Mutations in a minibinder against a YgiT-type zinc finger protein

The target was a YgiT-type zinc finger protein from a Candidatus Lokiarchaeota archaeon, or possibly one domain of it. Its binding site was mostly helical and mixed nonpolar side chains with charged and polar ones. The binder had 82 residues and presented two helices to this surface. All structures and binding effects described here came from computation, not measurement.

Target sequence: MKSVTKILKHNNQCGICNNKIDNSMNIYTSKFIPIPACEECSRKYSDEDLEIMLNMFLAYGGYFGQFPQEHFSLKKSLNNMRQIRRAGVEQAEEMNILLLHTALLHGIPPHQYFSELE

Starting binder sequence: KSLEQLEDNLGLLRQMIKRVKEVIEELKEEKKEKEEEAEKEGDEEAKKDAKLVGKAIKSQKELLKLLEKKDERMEKKRKAMQ

Predicted starting complex, target first:
Amino acid sequence: MKSVTKILKHNNQCGICNNKIDNSMNIYTSKFIPIPACEECSRKYSDEDLEIMLNMFLAYGGYFGQFPQEHFSLKKSLNNMRQIRRAGVEQAEEMNILLLHTALLHGIPPHQYFSELE
Amino acid sequence: KSLEQLEDNLGLLRQMIKRVKEVIEELKEEKKEKEEEAEKEGDEEAKKDAKLVGKAIKSQKELLKLLEKKDERMEKKRKAMQ
Repeated sequence: MKSVTKILKHNNQCGICNNKIDNSMNIYTSKFIPIPACEECSRKYSDEDLEIMLNMFLAYGGYFGQFPQEHFSLKKSLNNMRQIRRAGVEQAEEMNILLLHTALLHGIPPHQYFSELE
Repeated sequence: KSLEQLEDNLGLLRQMIKRVKEVIEELKEEKKEKEEEAEKEGDEEAKKDAKLVGKAIKSQKELLKLLEKKDERMEKKRKAMQ
């Protein structure tokens, strides 16, 4: 995971939508991740969802919810991922975690993602 | 969900858990490198970086705990269906 310290030092942008945060905003502040979420995202997402999203931002970047949902089917993607795993594809582990990231980019919140697994 | 689908989904979750564990180990190596850089070079910026990486490690460990709780719940459901 390259440049994690660079990401952690530049905390004037929302870790969810990447919009600039000014000092007058009522922001979400995690006890564990020193990456803020702006007021709008803190109202939109639950605290548990925000914690998962901020961890994904740290690893893979943000702009969550910026891709059209109508072009993304979580159920079809999970079906495909299950087949990829069964086939023993070499990159399956990375493709799996990147599916969560892709779902977040399309506006699927973490609780919805995991409800499809549970 | 069918037993087969639940078993497949457990497989996917366990792949995620494995990847998070790997990220934690990568961060531990980065923290160690920053600590050595701070000590050898007297680099105050590297010392601050090591502390920031330490916070990232704690955050990833909390994510790991969350995923492991989901694994436990799904495993109980799988056993109940057998």

Each mutant was made from the best design so far, the incumbent, and compared with it. All mutations were in the binder.

L12I replaced a first-helix leucine that packed against target M81, R82, R85 and N96 and hydrogen-bonded to N96 through its backbone. The mutant was predicted to be a worse binder than the incumbent. Isoleucine kept M81 and N96 and reached target L117, but lost both arginines. Branching closer to the backbone probably suited this spot less well.

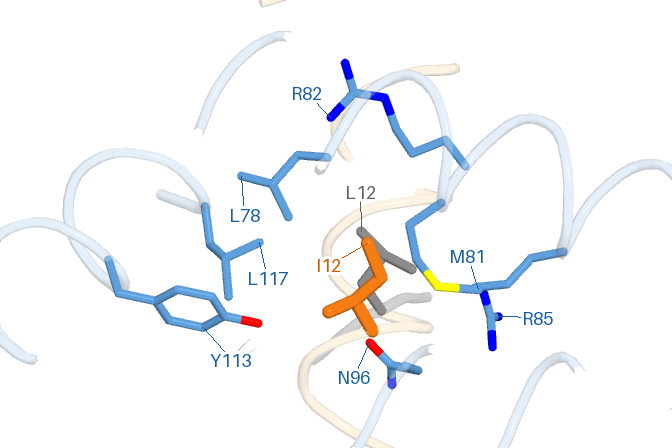
L12I with target L78, M81, R82, R85, N96, Y113 and L117; in the close-ups, the old side chain is gray, the new one orange and the target's residues blue. Throughout, dashed lines are the polar contacts of just the one model drawn; some don't hold up in repeat predictions, and the text doesn't count them.

L13Y changed a neighboring residue that only grazed target F114. With this mutation, the binder's modelled hold on the target loosened. Tyrosine packed against target F114 and L117, but binder K1, Q5 and L12 each lost a contact. The ring may have gained its place at their expense.

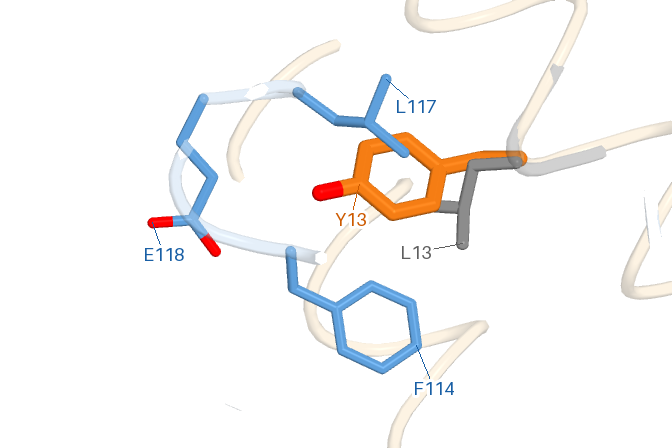
L13Y with target F114, L117 and E118.

N9Y replaced a first-helix asparagine that hydrogen-bonded to target R82 and the backbone of L117, and also packed against L117. The change was predicted to hurt binding severely. No reliable bound arrangement emerged. A bulky ring probably could not substitute for a small amide linking two parts of the target.

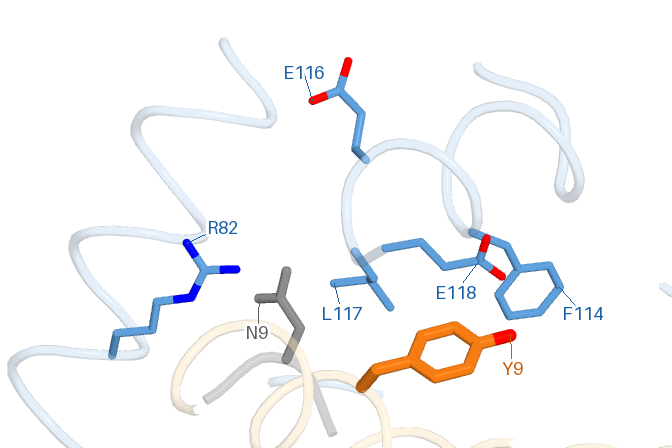
N9Y with target R82, F114, E116, L117 and E118.

L12F put an aromatic ring in place of the leucine lying against target M81, R82, R85 and N96. Its computed effect on binding was unfavorable. Phenylalanine kept all those partners and added target L78, while contacts elsewhere shifted. The contacts did not explain the decline, although the larger ring may have strained the fit.

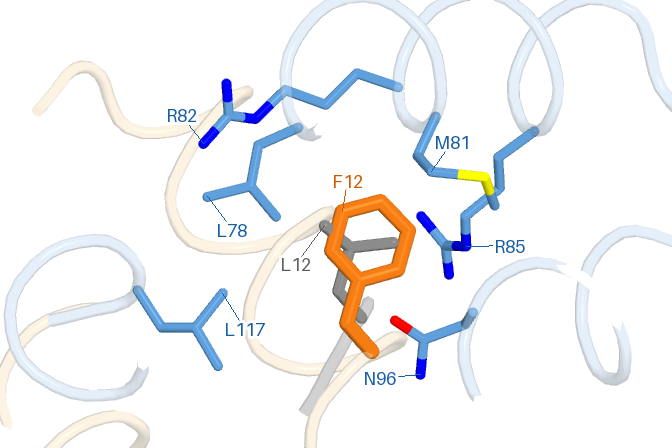
L12F with target L78, M81, R82, R85, N96 and L117.

L63R altered a second-helix leucine that packed against target I52 and N55. Against the incumbent, the mutant lost heavily on predicted affinity. Its position on the target could not be modelled with confidence. Burying a long, charged side chain in a largely nonpolar patch was the likely cost.

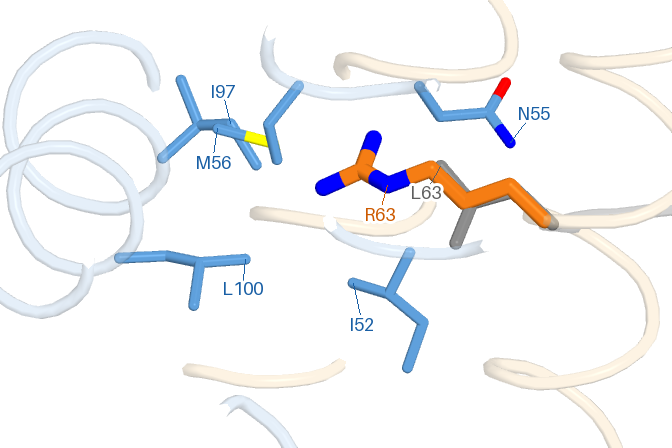
L63R laid onto the incumbent's pose, with target I52, N55, M56, I97 and L100.

L12D introduced an acid where leucine had touched target M81, R82, R85 and N96. The mutant was expected to bind less well than the incumbent. Aspartate formed a salt bridge with target R85, and binder D8 gained one with target R82, but the leucine's packing was gone. Charge pairing apparently could not replace a well-fitted nonpolar side chain.

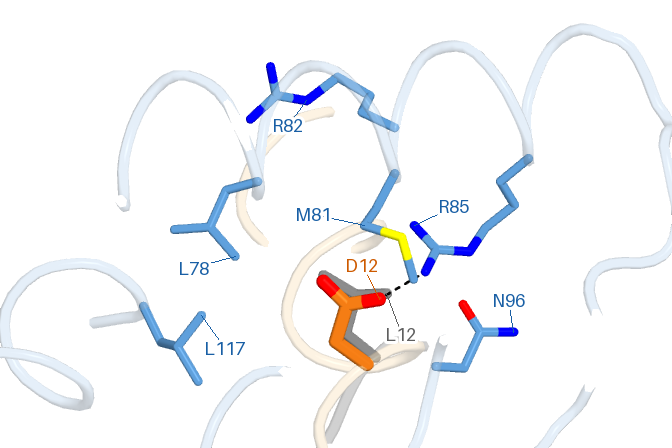
L12D with target L78, M81, R82, R85, N96 and L117.

A56M enlarged a second-helix alanine that lightly touched target L8 and L58. The predicted grip on the target weakened. Methionine packed against target V4 and L58, while binder K1, Q5 and E26 lost contacts. The extra bulk may have shifted the binder enough to disturb its first helix.

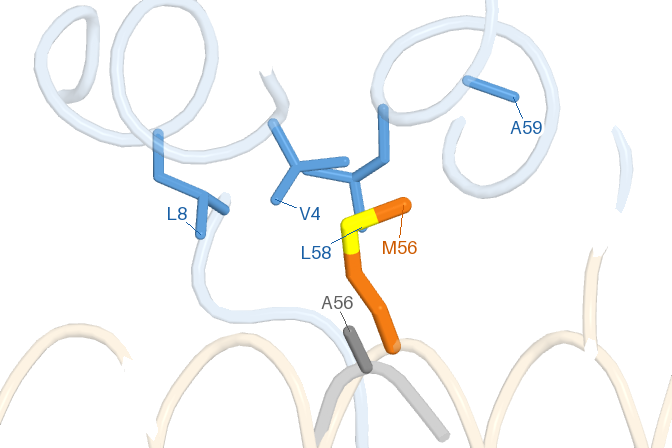
A56M with target V4, L8, L58 and A59.

K77F replaced a lysine late in the second helix that just brushed target E118. In the model, the change hurt binding. Phenylalanine found no lasting partner on the target. The mutation probably gave up a useful positive charge near the target's acidic end and left a nonpolar ring exposed.

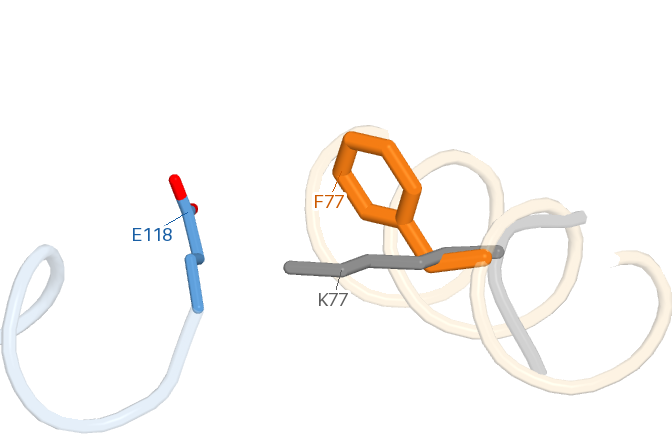
K77F with target E118.

L12K placed a positive charge at the position where leucine packed against target M81, R82, R85 and N96. The predicted effect was strongly unfavorable, and no dependable complex was obtained. Lysine would have lost leucine's shape while also facing repulsion from the two arginines, which could explain why it fared worse than aspartate.

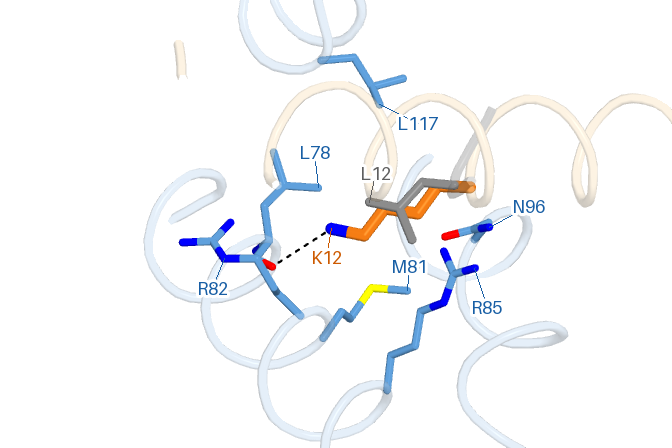
L12K with target L78, M81, R82, R85, N96 and L117.

G11N+D49E changed both helices. Binder G11 had made slight contact with target R85, while D49 packed against target T5 and formed a salt bridge with K9. The double mutant lost to the incumbent on computed affinity. Asparagine packed against R85, and glutamate kept the aspartate's contacts and added packing on K9. These local gains did not account for the result, and neither mutation could be blamed individually.

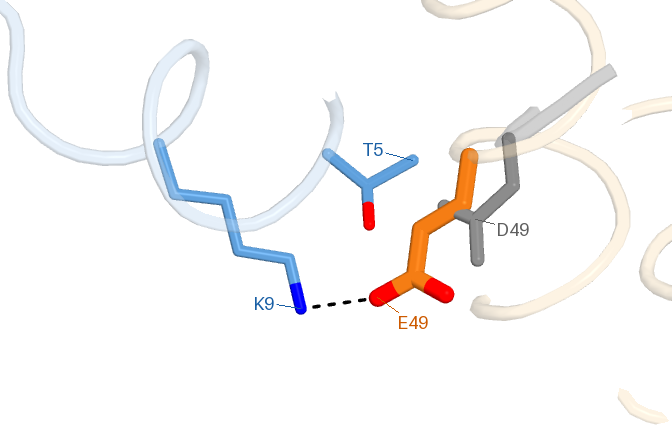
D49E, from the G11N+D49E mutant, with target T5 and K9.

L67V shortened a second-helix leucine that rested on target F114. The mutant was modelled as a poorer binder than the incumbent. Valine scarcely reached F114, although binder L13 now packed against it. Leucine's extra length was probably needed to cover the ring, and valine is also less suited to a helix.

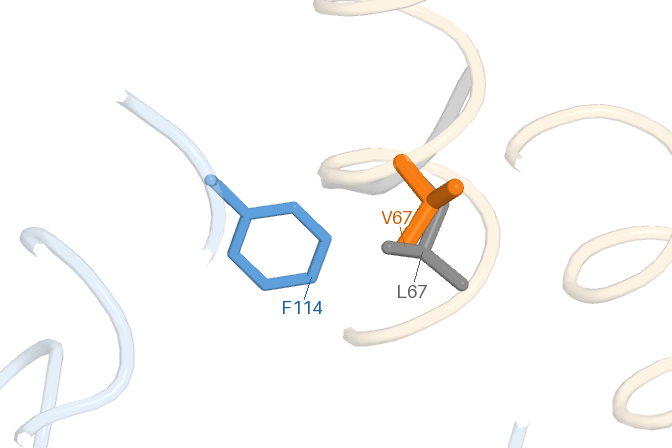
L67V with target F114.

L12T substituted a small polar residue for the leucine against target M81, R82, R85 and N96. The binder's predicted hold slackened. Threonine retained only the packing and backbone hydrogen bond with N96, though binder D8 gained a salt bridge with target R85. Taken together, the substitutions here suggested that both leucine's shape and its nonpolar character mattered.

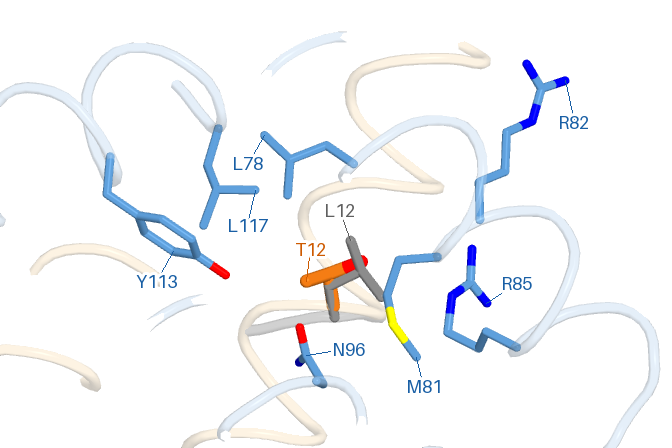
L12T with target L78, M81, R82, R85, N96, Y113 and L117.

K1E reversed the charge of the binder's first residue, which lay in a loop, hydrogen-bonded to the backbone of target E116 and packed against E118. The change was computed to impair binding. Glutamate made no persistent contact, plausibly because those acidic residues repelled it. The starting design remained the incumbent.

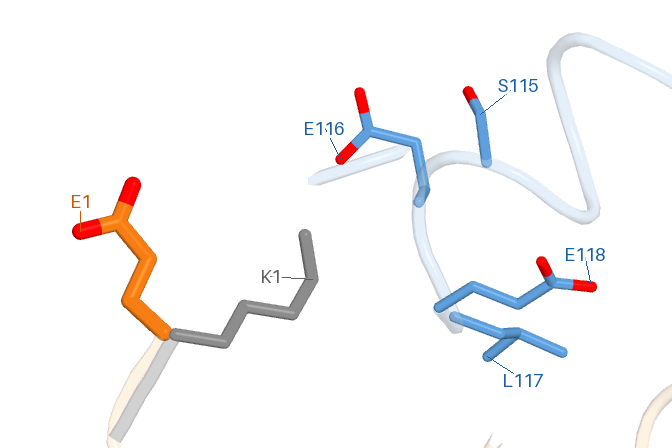
K1E with target S115, E116, L117 and E118.

S59G removed a second-helix side chain that packed against target F32 and I33 and hydrogen-bonded to target N55. The predicted effect was favorable, and the mutant became the incumbent. Glycine only skimmed F32 and N55, but new packing appeared between binder E26 and target M1, binder E30 and target V4, and binder L52 and target P34. Removing the side chain may have let the helices settle more comfortably. The hydrogen bond from binder E26 to the target M1 backbone disappeared, as in many weaker mutants, so its loss was a poor guide to outcome.

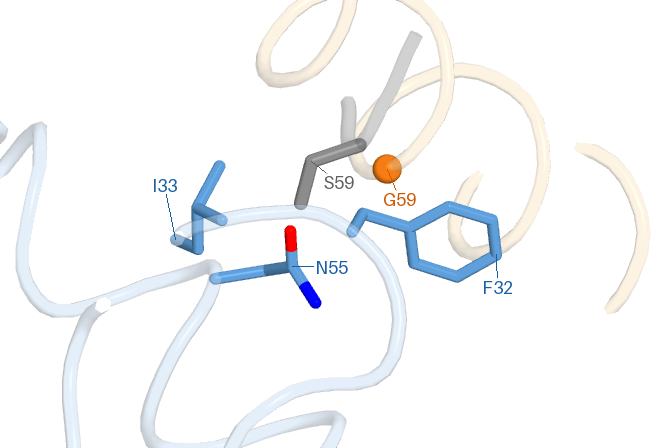
S59G with target F32, I33 and N55.

Q5E+L66F was made on the S59G background. Binder Q5, in the first helix, had packed against target R82, and L66, in the second, against target I52. The mutant beat the incumbent on predicted affinity, and both mutations were carried forward. Glutamate kept the packing on R82 and added a salt bridge, while phenylalanine spanned target I52 and F114. Binder L13 also gained packing on F114. Either the charge pair or the aromatic contact could have helped, but neither was tested alone.

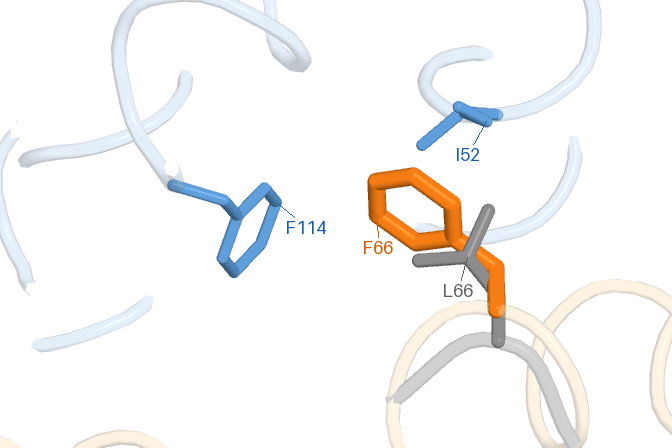
L66F, from the Q5E+L66F mutant, with target I52 and F114.

K55N replaced a second-helix lysine that packed against target F32 in the new incumbent. The mutant was predicted to be the better binder and was retained. Asparagine made only marginal contact with F32, while binder L52 gained packing on target K9. The contacts offered no clear explanation, although removing a positive charge near target K31 may have eased repulsion.

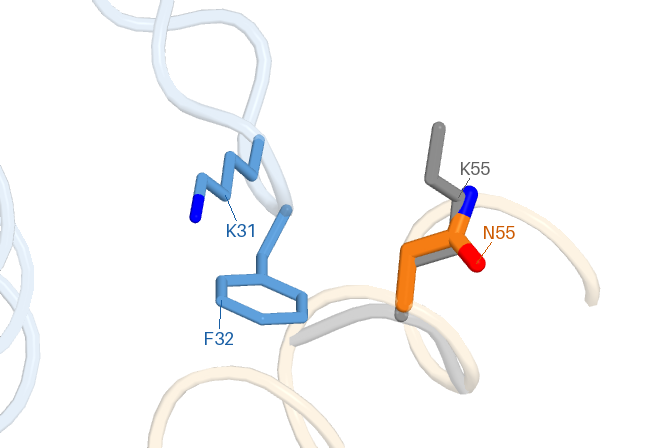
K55N with target K31 and F32.

The best design overall carried Q5E+K55N+S59G+L66F. It was predicted to bind far better than the starting design, and its interface was modelled with confidence.

Final binder sequence: KSLEELEDNLGLLRQMIKRVKEVIEELKEEKKEKEEEAEKEGDEEAKKDAKLVGNAIKGQKELLKFLEKKDERMEKKRKAMQ

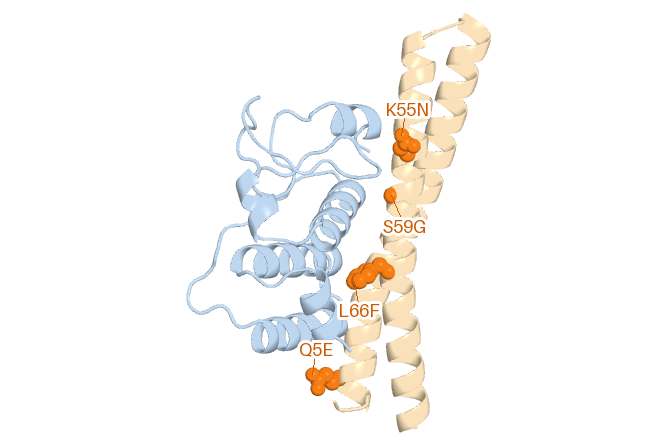
The whole final complex, with the target in pale blue, the binder in pale orange and the side chains that differ from the start as orange spheres.

For this target, the predictions favored a closely fitted nonpolar center bordered by complementary charges. In the binder's first helix, they favored leucine at 12, against target M81, R85 and N96, and the small amide of asparagine at 9, between target R82 and L117. In the second, they favored leucine at 63, against target N55 and M56, and at 67, against target M56 and F114. Binder L13, M16 and F66 completed the cover over F114. Near the target's F32 loop, smaller residues were preferred: glycine at 59 and asparagine at 55.

Around this center, binder acids E4, E5 and D8 faced target R82 and R86, and binder E45 and D49 faced target K9, although E5 and F66 were supported only as a pair. Binder K70, R73 and K77 met target E118, and lysine was also preferred to glutamate at position 1. The predictions argued most strongly against a positive charge at 12 or 63 and tyrosine at 9. They also disfavored shortening residue 67 and introducing larger nonpolar or aromatic side chains at 12, 13, 56 or 77, even where these made new contacts.